Mutations in an antibody Fv against a DUF3144 domain-containing protein

The target, a bacterial DUF3144 domain-containing protein: MTHDDRDNETWLLDATDEIVSAKAEIGFAAMTSIQRVTYCLWVADYGMRNAGDLTTAIDLFASFMRDGHVAAKEAGLPHSAHMFSLSIADLEARYLGLFDGVVNEIRAV

The starting Fv, with heavy (HC) and light (LC) chains each numbered sequentially: VH: QVQLVQSGAEVKKPGASVKVSCKASGYTFTTYAINWVRQAPRQGLEWMGMIILDKGVTRYAQKFKDRVTMTRDTSTSTVYMELSSLRSEDTAVYYCARYGASFPLYPFDYWGQGTLVTVSS VL: DIVMTQTPLSLSVTPGQPASISCRSSESLLLQYGDNSLYWYLHKPGQPPQLLIYLASNRFSGVPDRFSGSGSGTDFTLKISRVEAEDVGVYYCMQDEKLPLTFGGGTKVEIK

Folding the sequences together gives this model.
């Protein structure tokens, strides 16, 4: 039942479609902690994969690091919380390698 | 097994350039940044910069920014560091090192074997 | 730049005796959630540097338990409880809190 073969990149894009709808309907703050951390992860992913840095991520959702950390901590996701605690420069250097570990952690909930 | 294999030792004259290669194997090349660290004789380790391999984004230490260029060739899983306008104080062993990007977060988890560059007049 | 200051510059140790190395940073390395962005490397003659301790106090895989790291903020210590011949080399602390990444000046450990 919980077996899901989607690669993590595809999973995140699909999850984001649902989360964007939820955010539009009830607002970021009213979303669950899992939804909030997933949105903040997508913001980071968008910036890194499109720009190669976090400039566009900051433009899209300025508080994504802080809000991602808060949500990850509320959800009990230590790897996600650690990633969102990094400096911008450190996250830019490491993000592509951290992606699978963070997505796997979120997906396991 | 993760390996970083560097090109061989070089002897250069002041004013020349050197290009050191670092070939990666045993992991997905583009998901880890590669750093360059050098050690001059009787000196400590000194970070020169890094390259983030997916888009080739570079970050250089201020001391080297005008003389260093880091590039990669994803088809051969190879990173290059070129240092120009060489001086005698650039004599050093140059290392490539992989910046850790998995949990637990390590900084430089794997290193190349080092490349001696000797600059002599 | 974050300046990393190591003391002593060298140690000459009788085999089986302890060694202690200090590292001080010019800025706090304490991350928001209690870890410190501080690492210890050993650089043995003829080999690339090898990671010993990550996040100030955690041993890297395969590192013997005679190595321990401690400290927080700006003051850090590496201890070797019983120095062995294989421990000879230069020990470096390093920070990755911000760019440029910086190392301490090194501490050479030798056997008497």
């Amino acid at each position: 039942m919980t077996h899901d073969d989607r690669d993590n990149e595809t999973w995140l894009l699909d999850a984001t479609d649902e989360i964007v709808s939820a955010k539009a309907e009830i607002g970021f703050a009213a979303m669950t902690s899992i939804q909030r951390v997933t949105y903040c992860l997508w913001v980071a992913d968008y910036g890194m994969r499109n720009a190669g840095d976090l400039t566009t991520a900051i433009d899209l959702f300025a508080s994504f690091m802080r809000d991602g950390h808060v949500a990850a901590k509320e959800a009990g996701l230590p790897h996600s919380a650690h990633m969102f605690s990094l400096s911008i420069a450190d996250l830019e250097a490491r993000y592509l390698g951290l992606f699978d570990g963070v997505v796997n952690e979120i997906r396991a909930v | 097994q993760v390996q970083l294999v560097q090109s061989g030792a070089e002897v250069k004259k002041p004013g020349a350039s050197v290009k050191v290669s670092c070939k990666a194997s045993g992991y997905t090349f583009t998901t880890y940044a590669i750093n360059w660290v050098r050690q001059a004789p009787r000196q400590g380790l000194e970070w020169m910069g890094m390259i983030i391999l997916d888009k080739g984004v570079t970050r250089y230490a201020q001391k080297f920014k005008d003389r260093v260029t880091m590039t990669r060739d994803t088809s051969t899983s190879t990173v290059y560091m070129e240092l120009s306008s060489l001086r005698s104080e650039d004599t050093a062993v140059y290392y490539c090192a992989r910046y850790g990007a998995s949990f637990p977060l390590y900084p430089f988890d794997y290193w190349g074997q080092g490349t001696l560059v000797t600059v002599s007049s | 730049d974050i300046v990393m200051t190591q003391t002593p510059l060298s140690l000459s140790v009788t085999p089986g005796q302890p060694a202690s190395i200090s590292c001080r940073s010019s800025e706090s390395l304490l991350l928001q959630y209690g870890d410190n962005s501080l690492y210890w490397y050993l650089h043995k003659p003829g080999q690339p540097p090898q990671l010993l301790i990550y996040l100030a106090s955690n041993r890297f895989s395969g590192v013997p338990d005679r190595f321990s790291g401690s400290g927080s903020g700006t003051d850090f210590t590496l201890k070797i409880s019983r120095v062995e011949a294989e421990d000879v080399g230069v020990y470096y602390c390093m920070q990755d809190e911000k760019l440029p990444l910086t190392f301490g000046g090194g501490t050479k450990v030798e056997i008497k």

All structures and binding outcomes here are computed predictions, not measurements.

1. The starting design is our first baseline. We change LC Y to R at position 33 and LC D to Y at position 96. Y33 rests against target H69 and S85, while D96 forms a salt bridge with target R94, close to target D90. Predicted affinity after these mutations is reduced, so the baseline stays. The mutant cannot be placed reliably on the target. Losing the salt bridge is a plausible cause, but the two effects cannot be separated.

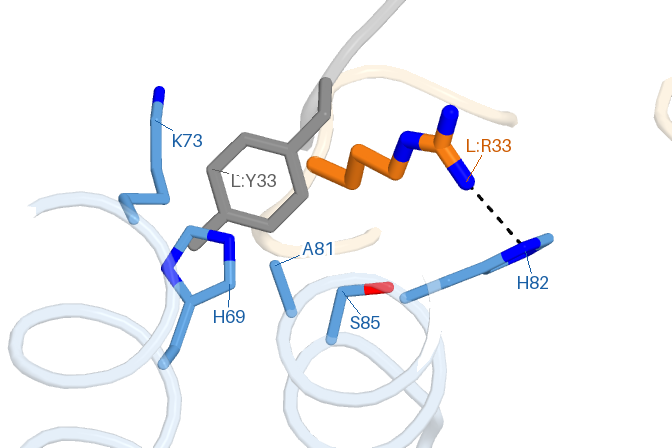
LC Y to R at position 33 near target H69, H82 and S85, with the old side chain gray, the new one orange and target residues blue. Here and below, any dashes link polar atoms that lie close in one sampled model; the text counts only contacts that most of the models share.

2. LC D becomes E at position 96, the salt-bridge partner of target R94. According to the prediction, this makes the binder no better or worse at holding the target, and D stays. Glutamate keeps the bridge and touches the like-charged target D90. The site seems to tolerate extra length when the negative charge is preserved.

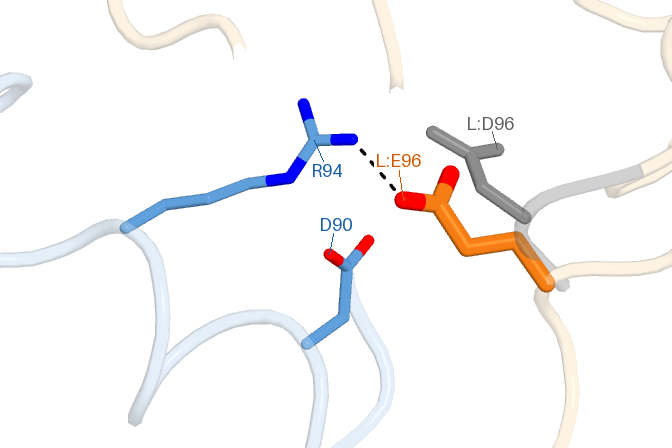
LC D to E at position 96, with target D90 and R94.

3. HC I becomes Y at position 52, where isoleucine lies against target A93. When this mutation enters the baseline, predicted binding is greatly weakened. No dependable bound arrangement emerges. The ring is probably too bulky for a spot so close to the target helix.

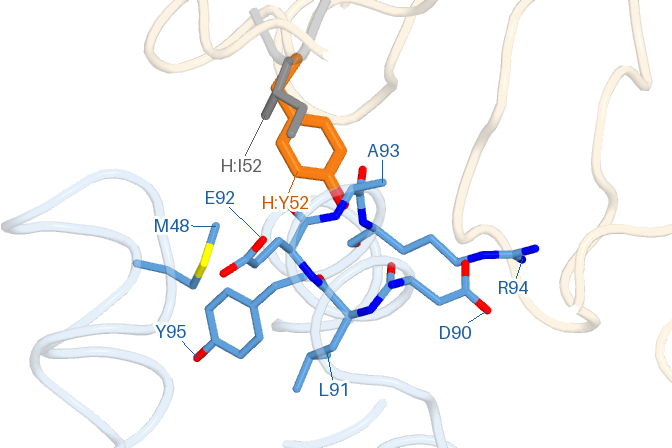
HC I to Y at position 52, laid onto the baseline pose near target E92, A93 and R94.

4. In the first LC binding loop, Y becomes N at position 33 and D becomes E at position 35. Y33 touches target H69 and S85, while D35 has no steady partner. Judged against the baseline, the mutant's modelled hold is firmer, and both mutations are carried forward. N33 hydrogen-bonds to target H82 and still touches target S85, and the longer E35 also reaches H82. Better engagement of this histidine may explain the gain, though neither mutation can take sole credit.

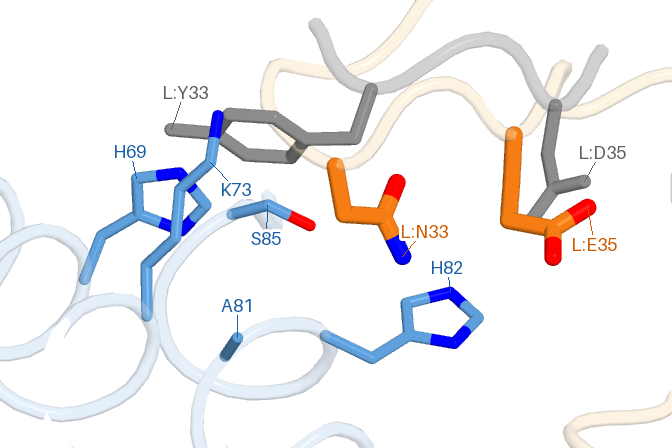
LC Y to N at position 33 and D to E at position 35, with target H69, H82 and S85.

5. HC T becomes N at position 31, where threonine contacts target L96. Swapping in asparagine is expected to give a stronger binder, and this becomes the baseline. N31 keeps that contact and restores a backbone-to-backbone hydrogen bond with target G97, seen in the starting design. Meanwhile HC L105 loses target L98, and LC E35 loses target H82. Since the bond uses main-chain atoms, asparagine may help by favoring a suitable loop shape.

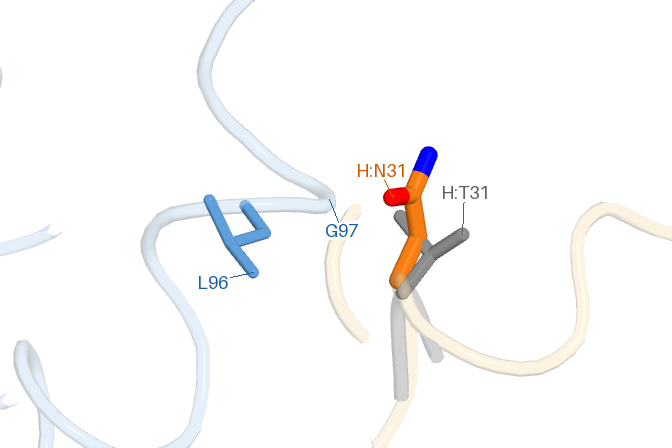
HC T to N at position 31, beside target L96 and G97.

6. HC Y becomes D at position 99. The tyrosine lies across target D90, A93 and R94, hydrogen-bonding to both charged residues. Computed affinity after this mutation is sharply reduced, and no reliable complex is obtained. Aspartate removes the ring's broad surface and may also be repelled by target D90.

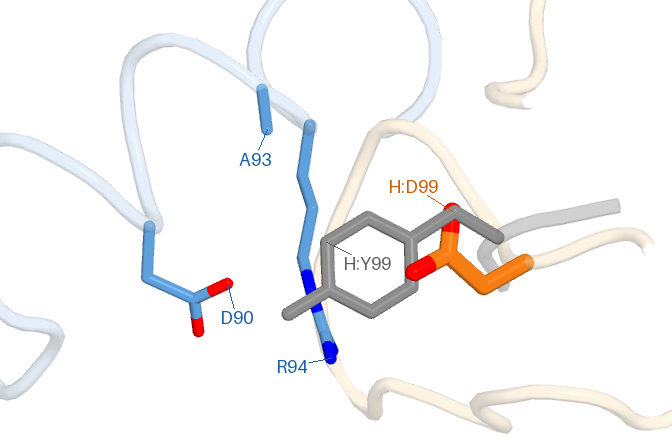
HC Y to D at position 99, laid onto the baseline pose with target D90, A93 and R94.

7. LC N becomes L at position 33, where asparagine touches target H82 and S85. According to the prediction, the binder is now worse at holding the target, so N stays. Leucine keeps only H82, which LC L55 stops touching, although the HC gains contacts with target E92, A93 and L98. A small polar side chain probably suits this histidine and serine patch better than a hydrocarbon does.

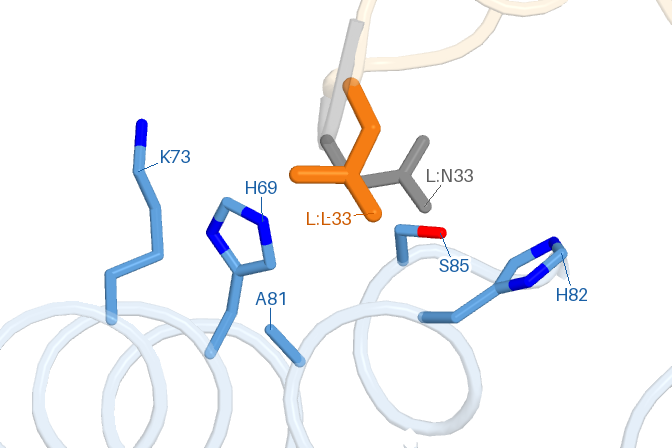
LC N to L at position 33, near target H69, H82 and S85.

8. HC A becomes F at position 33, where alanine just grazes target A93. With phenylalanine introduced into the baseline, modelled binding is severely weakened, and the binder's placement is uncertain. A light contact need not mean spare room: there is probably space for a methyl group but not a ring.

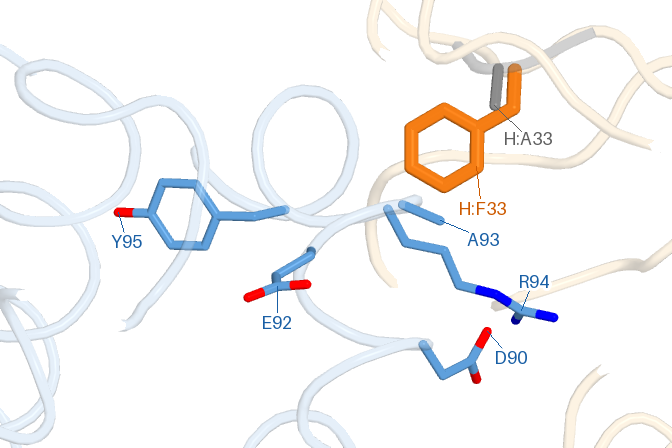
HC A to F at position 33, laid onto the baseline pose near target E92, A93 and R94.

9. HC P becomes G at position 107, where proline only brushes target R94. Against the baseline, this mutant's predicted hold is firmer, and we carry it forward. Glycine touches the target just as lightly, but HC A33 now meets target A93, HC I52 reaches target E92, and HC K55 hydrogen-bonds to the backbone of target R49. LC L55 loses target H82. Removing proline's constraint may let the HC loops settle more closely.

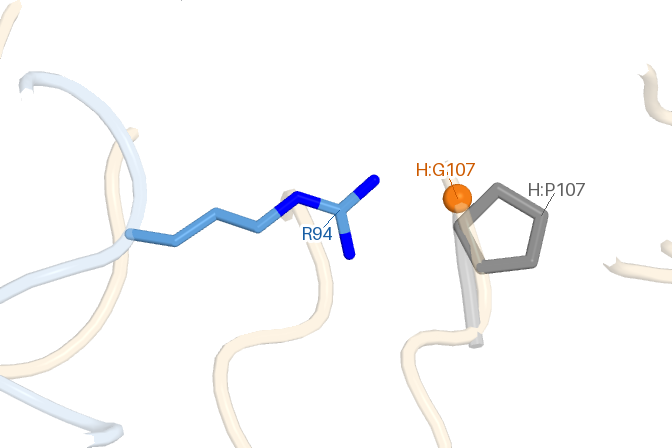
HC P to G at position 107, with target R94.

10. HC Y becomes R at position 99, and HC G becomes S at position 107. Y99 hydrogen-bonds to target D90 and R94 and covers target A93, while G107 grazes target R94. Swapping in this pair is expected to leave a much weaker binder. R99 gains a salt bridge with target D90 but sits near the positive target R94, and contacts with target R49, G97 and V102 are lost elsewhere. Repulsion and loss of the ring may outweigh the bridge, though serine could also contribute.

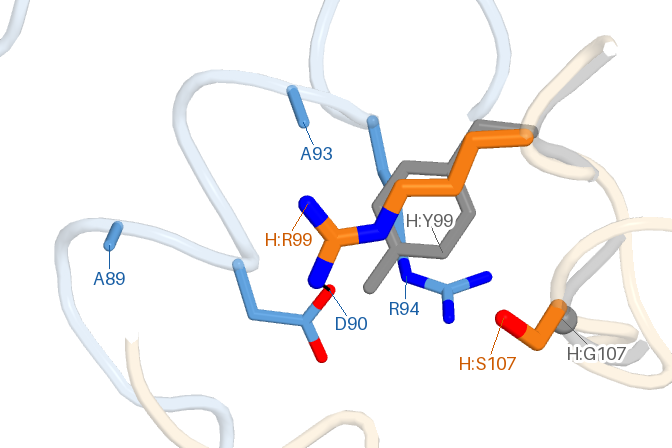
HC Y to R at position 99 and G to S at position 107, with target D90, A93 and R94.

11. HC V becomes N at position 57, and LC L becomes Y at position 31. V57 rests on target G52, while L31 skims target H82, S85 and L86. Predicted affinity after the pair is reduced. Yet N57 hydrogen-bonds to the backbone of target G52, and Y31 bonds to target D90 while lying against H82 and L86. HC A33 and K55 lose packing with target A93 and R49, respectively. The contacts do not clearly explain the result; perhaps the new bonds fail to repay the cost of stripping water from polar groups.

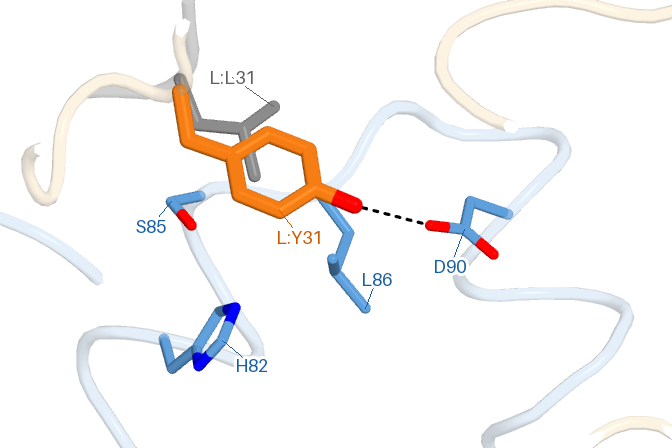
LC L to Y at position 31, with target H82, S85, L86 and D90.

12. LC D becomes N at position 96, where aspartate pairs with target R94 near target D90. The prediction makes this mutant far worse at holding the target. N96 hydrogen-bonds to target D90 and makes a backbone hydrogen bond with target S87, but the salt bridge is gone. The binder shifts, and HC N31 loses target L96 and G97. Since glutamate is tolerated here, the negative charge probably anchors the binding orientation.

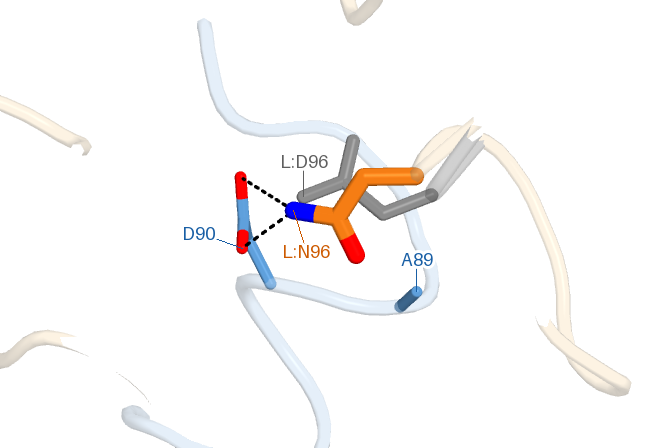
LC D to N at position 96 near target A89 and D90, with the old binder laid onto the new pose.

13. HC F becomes P at position 103, and LC E becomes T at position 97. F103 nestles among target H79, H82, L98 and V102, while E97 makes a backbone hydrogen bond with target S87. When both enter the baseline, computed binding is greatly weakened, with no trustworthy structure to inspect. Proline probably underfills the ring's site and bends the loop, but the LC mutation may share responsibility.

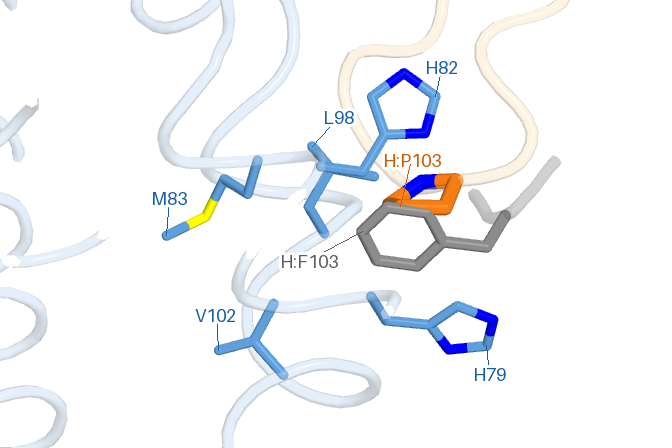
HC F to P at position 103, laid onto the baseline pose among target H79, H82, L98 and V102.

14. HC Y becomes W at position 99, and LC N becomes M at position 33. Y99 engages target D90, A93 and R94, and N33 touches target H82 and S85. Judged against the baseline, the modelled hold is looser. Tryptophan covers the same residues without tyrosine's hydrogen bonds, and methionine meets target H69, A81 and H82. Hydrogen bonds form elsewhere, but HC A101 loses its backbone bond to target L98, and HC F103 loses target H82. Either larger side chain may displace its neighbors.

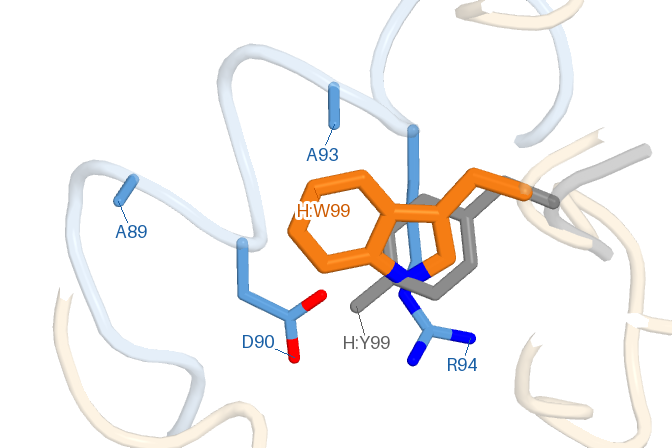
HC Y to W at position 99, with target D90, A93 and R94.

15. HC L becomes Y at position 105, where leucine sits among target H82, L86, R94 and L98. Swapping in tyrosine is predicted to leave a far weaker binder, with no well-defined bound position. This enclosed site probably cannot accommodate a longer, rigid side chain with a polar tip.

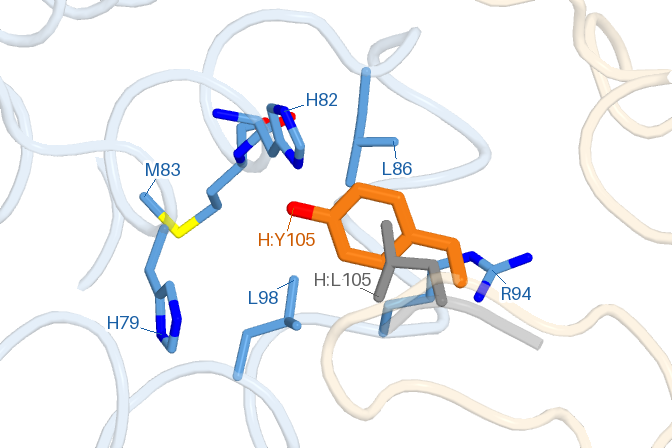
HC L to Y at position 105, among target H82, L86, R94 and L98.

16. HC I becomes K at position 52, where isoleucine now touches target E92 and A93. Expected affinity after this mutation is greatly reduced, and the new contacts cannot be assigned reliably. Despite the nearby glutamate, lysine fares like tyrosine, which suggests a need for compact, nonpolar packing.

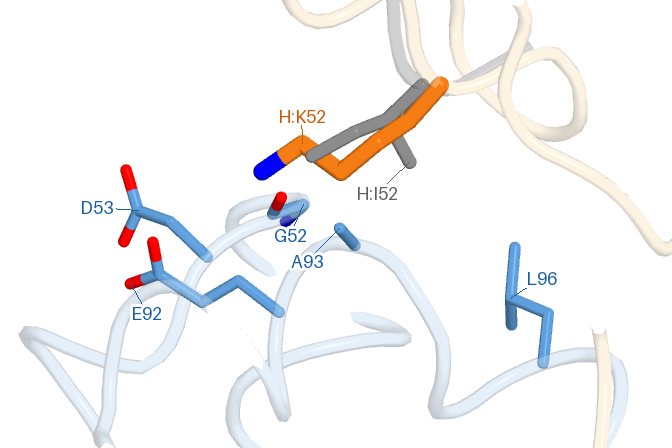
HC I to K at position 52, laid onto the baseline pose near target E92, A93 and L96.

17. HC Y becomes F at position 99, removing the hydroxyl from a residue that hydrogen-bonds to target D90 and R94. According to the prediction, the binder holds the target about equally well, and Y stays. Phenylalanine lacks those bonds but still lies against target A93 and R94, and HC Y106 gains a backbone hydrogen bond to that arginine. The ring seems to matter more than its hydroxyl, although gains elsewhere may compensate.

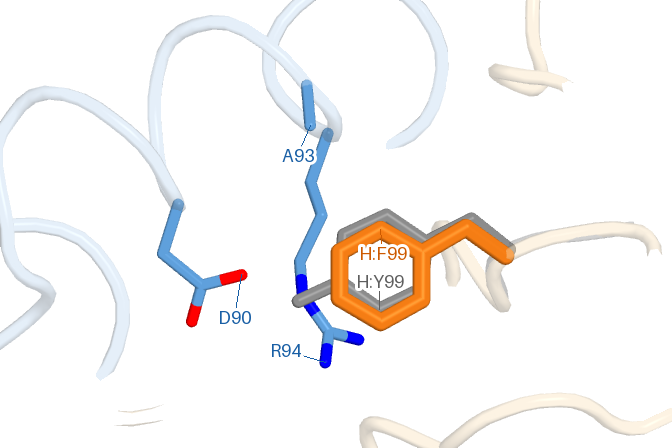
HC Y to F at position 99, with target D90, A93 and R94.

The best design is mutant 9, which carries HC N31 and G107 with LC N33 and E35, and is predicted to bind far better than the start: VH: QVQLVQSGAEVKKPGASVKVSCKASGYTFTNYAINWVRQAPRQGLEWMGMIILDKGVTRYAQKFKDRVTMTRDTSTSTVYMELSSLRSEDTAVYYCARYGASFPLYGFDYWGQGTLVTVSS VL: DIVMTQTPLSLSVTPGQPASISCRSSESLLLQNGENSLYWYLHKPGQPPQLLIYLASNRFSGVPDRFSGSGSGTDFTLKISRVEAEDVGVYYCMQDEKLPLTFGGGTKVEIK

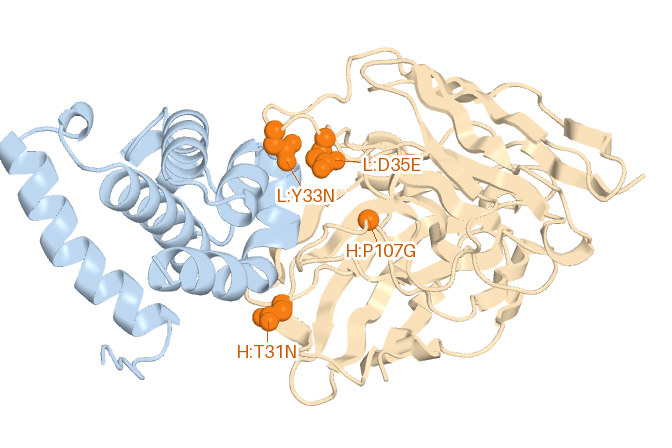
The whole final complex, with the target pale blue, the binder pale orange and side chains that differ from the start as orange spheres.

The predictions favor a binder organized around target R94, with an acidic side chain at LC 96 and a single aromatic ring, Y or F, at HC 99. Nearby, HC F103 and L105 supply hydrophobic packing around target H82 and L98. Facing target A93, compact nonpolar residues are preferred: A at HC 33 and I at HC 52.

Around this core, the predictions favor a small polar N at LC 33 (introduced together with E at LC 35), N at HC 31 and G at HC 107, the last two probably acting through loop shape. They disfavor rings at HC 33, 52 or 105, charge at HC 52 or 99, hydrophobic replacements at LC 33, and neutralizing LC 96. Extra hydrogen bonds or salt bridges do not by themselves ensure better predicted binding, so preserve the close fit and the charge pairing with target R94 first.